The target was an AfaD family invasin from Aeromonas, or possibly a single domain of it. Its binding site combined strands and loops, with many nonpolar side chains and stretches of accessible backbone.

Target sequence: MAQLESPRVQDGHLLGRGRVMCGADHARFRVWMAPEYLAPDQQSYILTLVESQQARLQIRLQGHGWQKALPSESGIVRSGSESSAVFDIVAHGEQQILPGIYRLRVSGTCL

Starting nanobody: EVQLVESGGGVVQPGGSLRLSCVASRIIEIIVRMAWYRQTPGNQRDWLATISIVGTATYADSVKGRFTVSRDNAKNTVYLQMNSLRPEDTALYYCRDQFGRYWGQGTLVTVSS

This is the structural model for those sequences.
Amino acid sequence: MAQLESPRVQDGHLLGRGRVMCGADHARFRVWMAPEYLAPDQQSYILTLVESQQARLQIRLQGHGWQKALPSESGIVRSGSESSAVFDIVAHGEQQILPGIYRLRVSGTCL
Amino acid sequence: EVQLVESGGGVVQPGGSLRLSCVASRIIEIIVRMAWYRQTPGNQRDWLATISIVGTATYADSVKGRFTVSRDNAKNTVYLQMNSLRPEDTALYYCRDQFGRYWGQGTLVTVSS
């Protein structure tokens, strides 16, 4: 079962989905991860296994209606006043993923 | 804290079906390989099925053809579809990262007439 030990994902493969929740009085959503997770390309993030800091998984945040934030802001933004917004977590580039759990610490705010 | 929550258990008659779910309770976790296990009192937990992040699945011989594991990464959820249930399938069912160390509370499946 060698293919199950370290599955290979293609660029853009959906890995998961997150939701940012907001109260009243906002015009847009913003989600991001802390700068220490940013990859050198400044457009993606590097996650590590919960149990091992040597295993890495490169991801990006995206989704319908989301746009890259301005250079002075990190992450992605989406216009809207809904009570919540959904964003996608996808593989950034083709890669093999070591088995285990990769945890995301995504911050979100409503503006 | 890594917590996976099993649900969907219940009481069903022989020949019936149930679908179990496994979801992270609080934070987004990407689990590359998720496995289902079951346990009866006084016995070790038995592995049933494993599914990878890309959907490749393997099964224990005891459940092949009756159980199907699947995942929906958009919902951060892994499922176990159980068909043609038998009394010997009565057990507490668990999901876990295949190499993880910690068990959740499980979800009870009872097959009785």

Residues are numbered sequentially along each chain, not by an antibody scheme. All structures and binding effects were computed rather than measured, and may be mistaken. Each candidate was made from, and compared with, the best one so far, called the working design.

The first change, I27->L in the nanobody's CDR1, was predicted to leave binding about the same. The side chain traded the target's R103 for R17 and G18, apparently an even exchange, and isoleucine stayed.

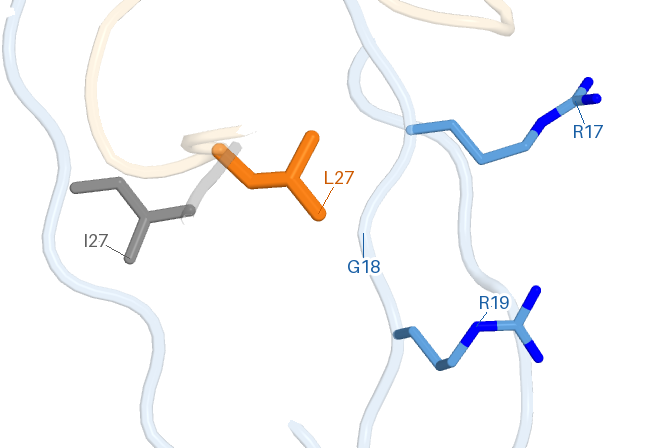
I27->L near target R17, G18 and R19, with the old binder laid onto the new pose; in close-ups the old side chain is gray, the new one orange and target residues blue. In every panel, a dashed line is a polar contact in that particular model; a bond that most other predictions lack is treated as absent in the text.

V32->P, also in CDR1, was predicted to weaken binding greatly, and no reliable pose emerged. Valine had nestled among the target's P7, I97, P99 and Y102, with a backbone hydrogen bond to target G100. Proline lacks an amide hydrogen and restricts the backbone, either of which could have disrupted this arrangement.

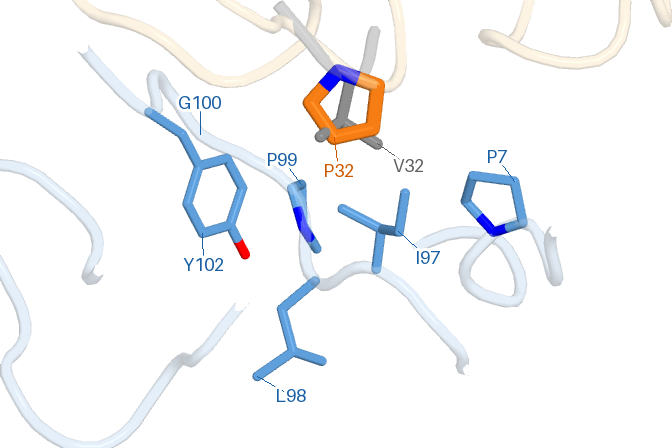
V32->P with target P7, I97, P99, G100 and Y102.

Next door, I31->K was predicted to be very harmful and also left the pose uncertain. Isoleucine had rested against the target's I101, a nonpolar partner that probably offered little to a charged lysine.

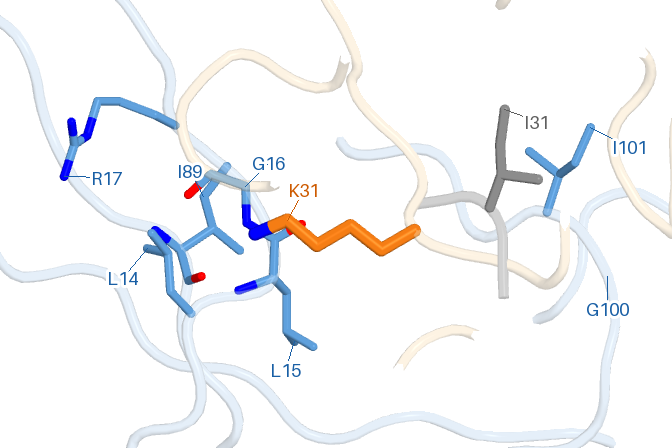
I31->K near target L15, G100 and I101, with the variant laid onto the earlier pose.

The CDR1 change I28->T was predicted to strengthen binding. Threonine gave up isoleucine's packing against the target's I89 and L104 but kept the backbone hydrogen bond to L104. Meanwhile, the nanobody's I27 gained contact with both residues and with target G16, suggesting that the smaller side chain had made room for its neighbor. This candidate became the working design.

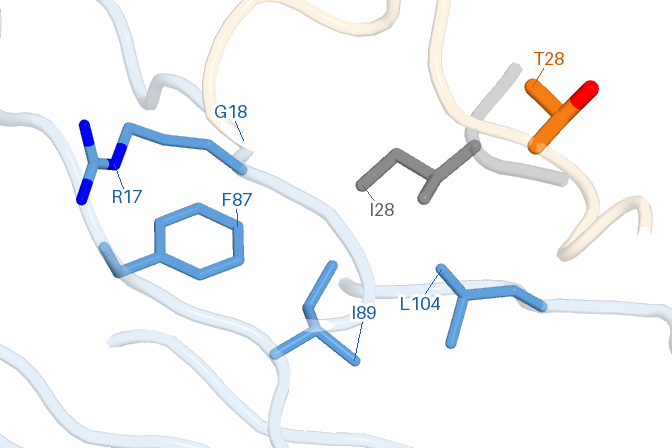
I28->T with target F87, I89 and L104.

V32->L was predicted to weaken binding sharply. Leucine kept the backbone bond to target G100 and still touched I97, P99 and Y102, but no longer packed against P7 or G100. Elsewhere, the nanobody's N73 lost its packing with target L14. The hollow seemed to fit compact valine better than a longer side chain, and valine was retained.

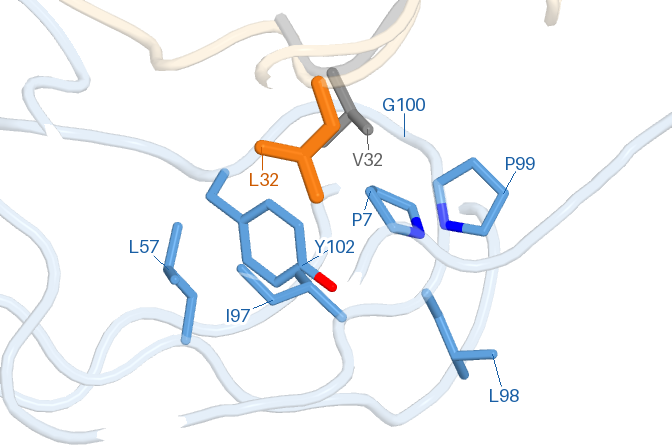
V32->L with target P7, I97, P99, G100 and Y102.

In CDR2, V54->I was predicted to be harmless but no help. Both side chains lay against the target's P7, V9 and H13, so the extra carbon found no new partner. The change was set aside.

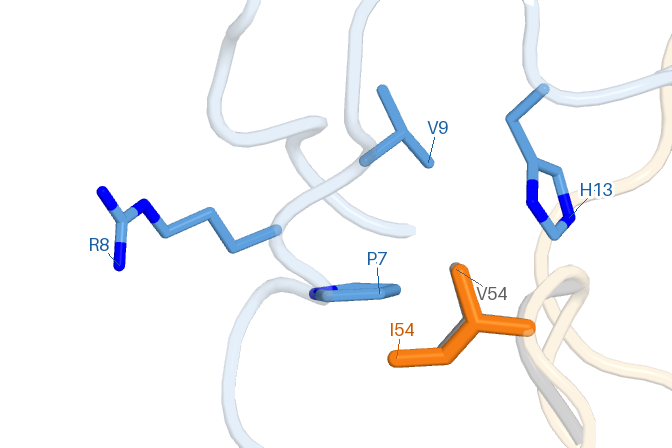
V54->I with target P7, V9 and H13.

Binding was predicted to strengthen with R33->F in CDR1. Arginine had touched the target's L4 and P99 and donated a hydrogen bond to the backbone of E5. Phenylalanine lost that bond, kept both contacts and added P7. A flat aromatic ring likely suited this patch of leucine and prolines better than a flexible, charged chain. F33 joined T28 in the working design.

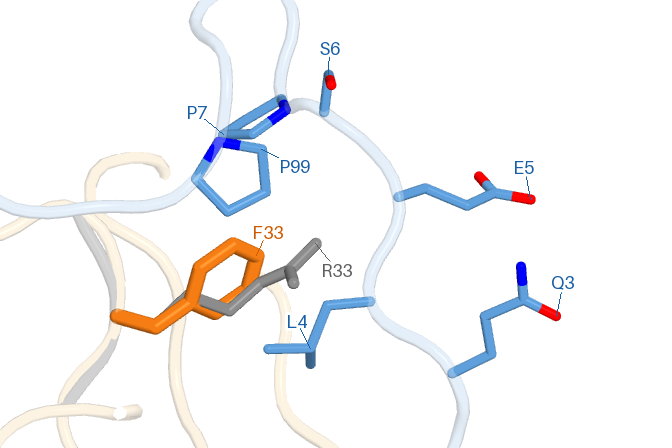
R33->F with target L4, E5, P7 and P99.

I30->S, in the same loop, was predicted to be severely harmful, with no dependable pose. Isoleucine had packed against the target's L15 and L104 while its backbone paired with Y102. Small, polar serine presumably could not fill the space between those leucines.

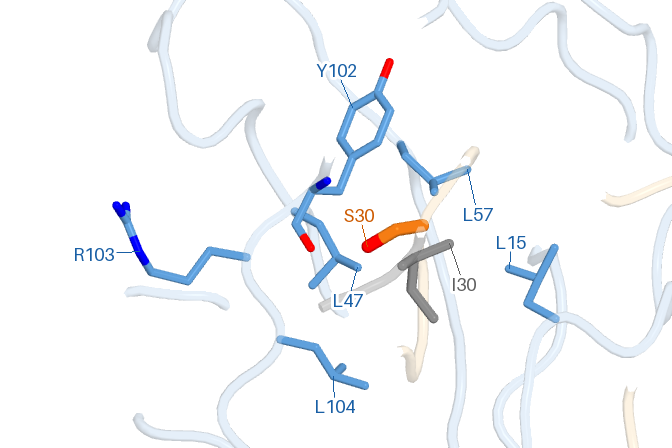
I30->S near target L15, Y102 and L104, with the variant laid onto the earlier pose.

I27->L, tried again on the updated design, made no appreciable difference to predicted binding. Leucine kept isoleucine's contacts with the target's G16 and L104 and added R17. Either isomer appeared to serve, and I27 remained.

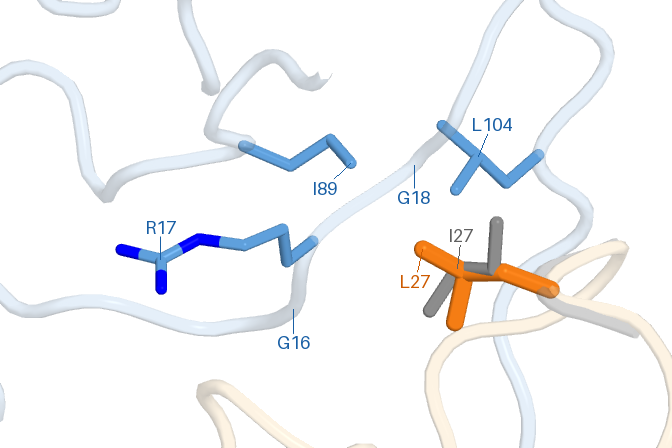
I27->L with target G16, R17 and L104.

In CDR3, Q98->Y was predicted to be helpful. Tyrosine, like glutamine, lay against the target's L4, and its ring may have covered that leucine better. Other contacts shifted too: the nanobody's F99 gained target L4 and I101, and its I53 gained P7, while its I30, I31 and V32 lost L104, I101 and P99, respectively. The contacts did not single out a cause. Y98 was carried forward.

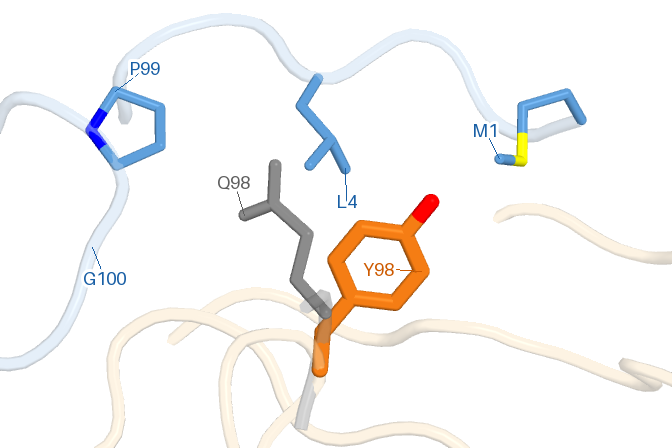
Q98->Y with target M1, L4, P99 and G100.

Y98->I was then predicted to weaken binding. Isoleucine still touched the target's L4, and some CDR1 contacts returned, but the nanobody's I53 lost target P7 and its F99 lost I101. Since glutamine and isoleucine both fared worse than tyrosine, the ring's shape probably mattered more than simple hydrophobicity. Tyrosine stayed.

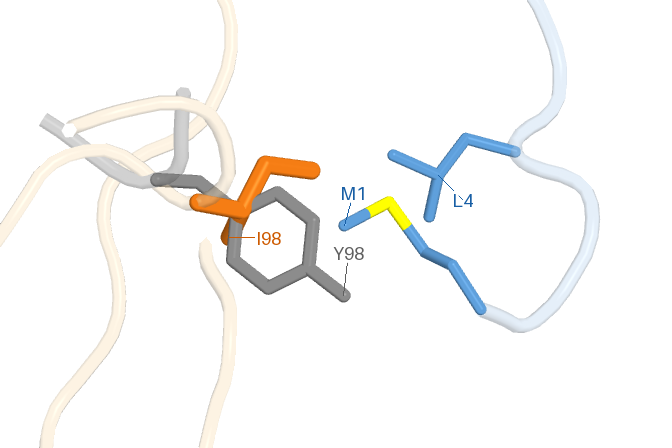
Y98->I with target M1 and L4.

F33->L was predicted to be highly harmful and could not be placed on the target with confidence. Phenylalanine had spanned the target's L4, P7 and P99. Leucine is nonpolar too, but may have lacked the reach that phenylalanine and the original arginine shared.

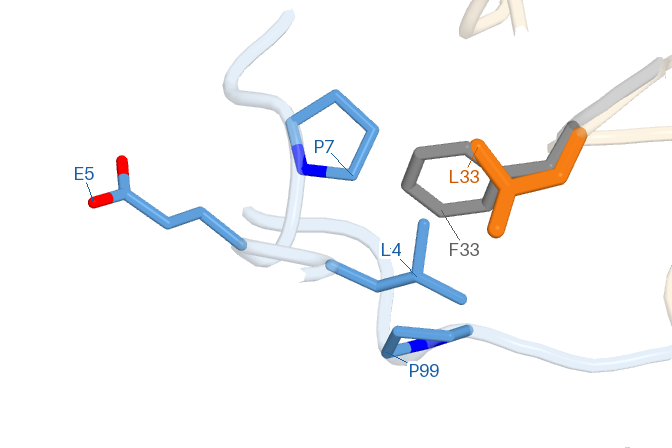
F33->L near target L4, P7 and P99, with the variant laid onto the earlier pose.

A large predicted loss of binding followed I30->V, again without a reliable pose. In the working design, isoleucine reached the target's L15 and L57 and paired with the backbone of Y102. Valine is only one carbon smaller, so together with serine it suggested a pocket that needed isoleucine's full length.

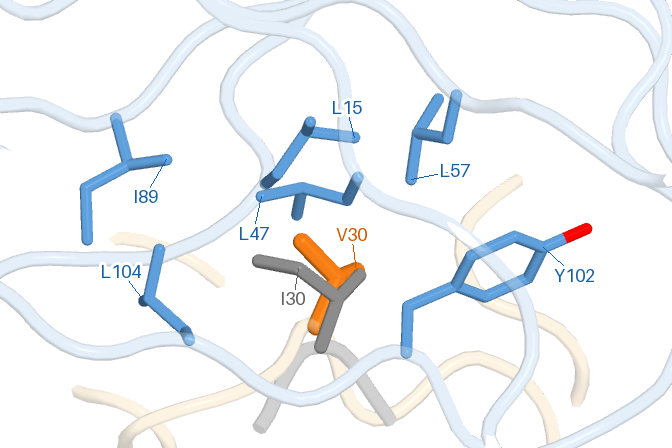
I30->V near target L15, L57 and Y102, with the variant laid onto the earlier pose.

The CDR2 change T50->S was predicted to be harmless, though without benefit. Threonine had only grazed the target's L4, and serine made no lasting contact, so there seemed little to lose. The nanobody's Y98 picked up target M1, but the change was not kept.

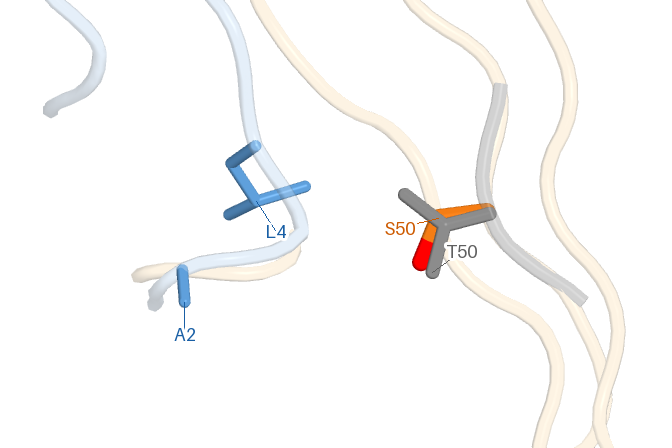
T50->S with target A2 and L4.

Predicted binding was likewise little affected by G100->S in the nanobody's CDR3. Glycine and serine each merely brushed the target's I101, as expected at the rim of an interface. The working design kept glycine.

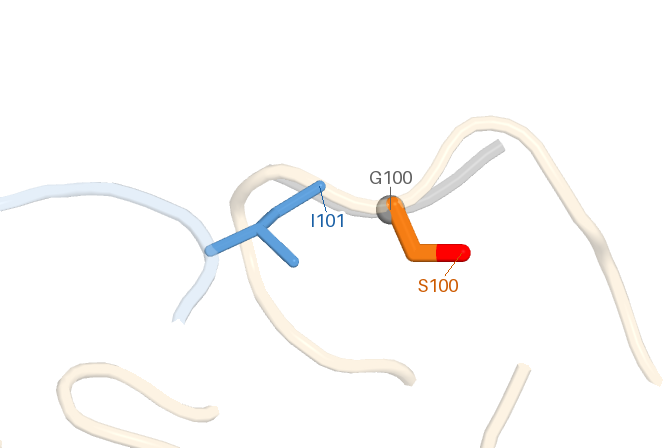
Nanobody G100->S with target I101.

V32->N was predicted to weaken binding drastically. The nanobody adopted a different pose, in which asparagine formed a backbone hydrogen bond with the target's L15 in place of valine's packing against P7, I97 and Y102. A polar amide was probably ill suited to that hollow, which had also disfavored proline and leucine.

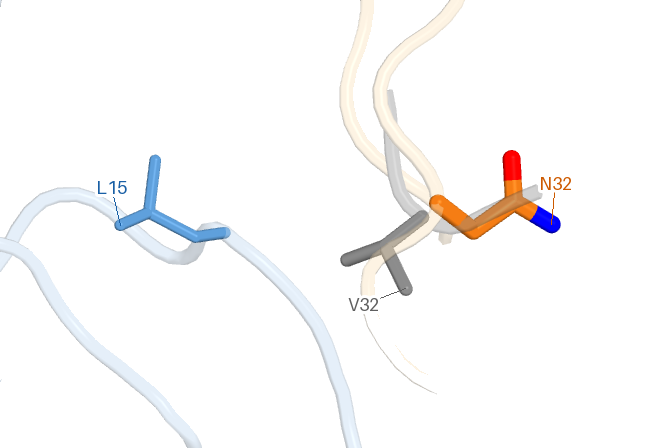
V32->N with target L15, the old binder laid onto the new pose.

T50->L was predicted to do great harm, and its pose was uncertain. Threonine's faint contact with the target's L4 did not explain so large an effect. Because serine had been tolerated, leucine may have crowded the interface or the nanobody's own side chains.

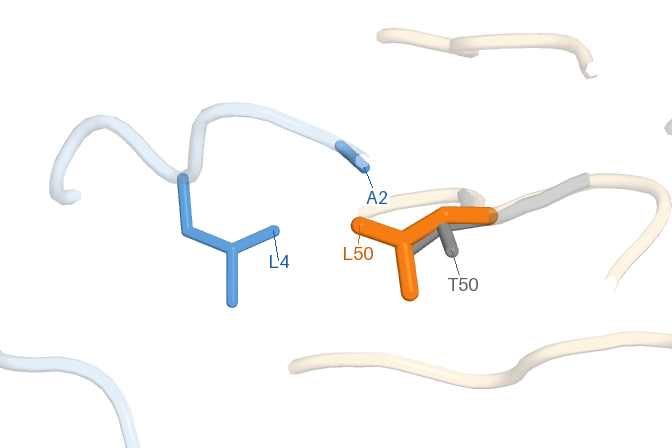
T50->L near target A2 and L4, with the variant laid onto the earlier pose.

T28->F was predicted to weaken binding. Phenylalanine preserved the backbone bond to the target's L104 and even added packing against it. Yet threonine had now outperformed both isoleucine and phenylalanine, suggesting that nonpolar bulk here cost more than its contacts returned. Threonine was retained.

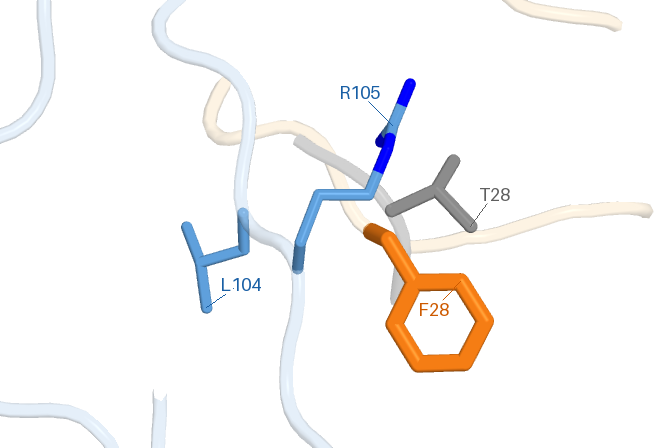
T28->F with target L104 and R105.

With E29->N in CDR1, predicted binding stayed about level. Both side chains rested on the target's I101. The starting design's salt bridge from E29 to target R103 was already absent from the working design, which may be why the charge was dispensable. The change was not adopted.

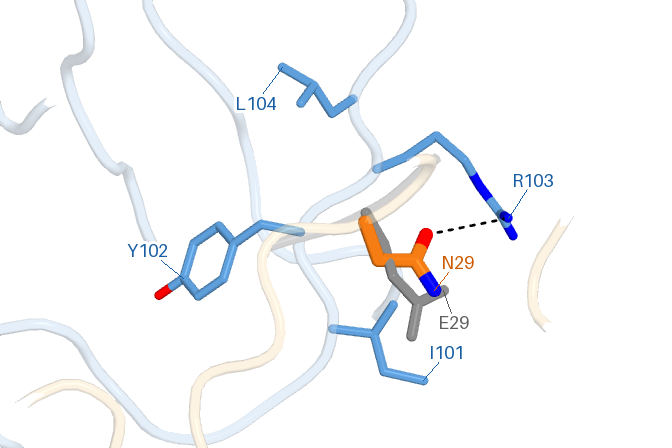
E29->N with target I101, Y102, R103 and L104.

The best design overall carried I28->T, R33->F and Q98->Y. It was predicted to bind far more strongly than the starting nanobody, and its interface was modelled with confidence.

Final nanobody: EVQLVESGGGVVQPGGSLRLSCVASRITEIIVFMAWYRQTPGNQRDWLATISIVGTATYADSVKGRFTVSRDNAKNTVYLQMNSLRPEDTALYYCRDYFGRYWGQGTLVTVSS

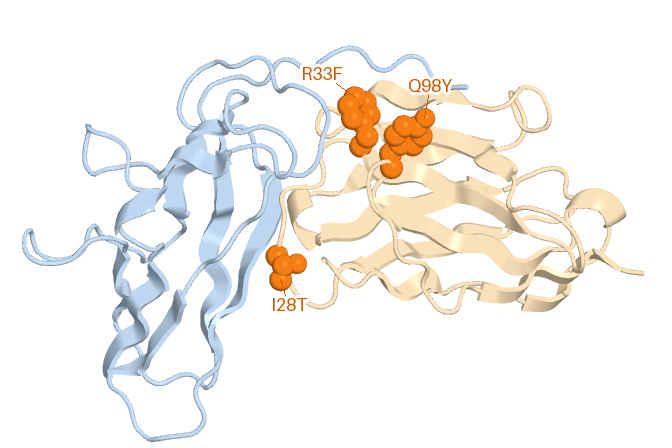
The final complex, with the target pale blue, the binder pale orange and the side chains that differ from the start as orange spheres.

The predictions favored a CDR1 that paired its backbone with the target's Y102 and L104 and supplied closely fitted nonpolar side chains. They called for isoleucine at nanobody position 30, against target L15 and L57, and valine at 32, among P7, I97 and Y102. Aromatic rings were preferred at 33, across target L4, P7 and P99, and at 98, beside L4. A small threonine at 28 worked best, next to isoleucine or leucine at 27. The nanobody's S52, I53, N73, N76 and F99 also contacted the target but were never varied, while positions 29, 54 and 100 tolerated the modest changes tried. The predictions argued against shortening the side chain at 30 or 33, lysine at 31, proline, extra length or polarity at 32, and bulk at 28 or 50.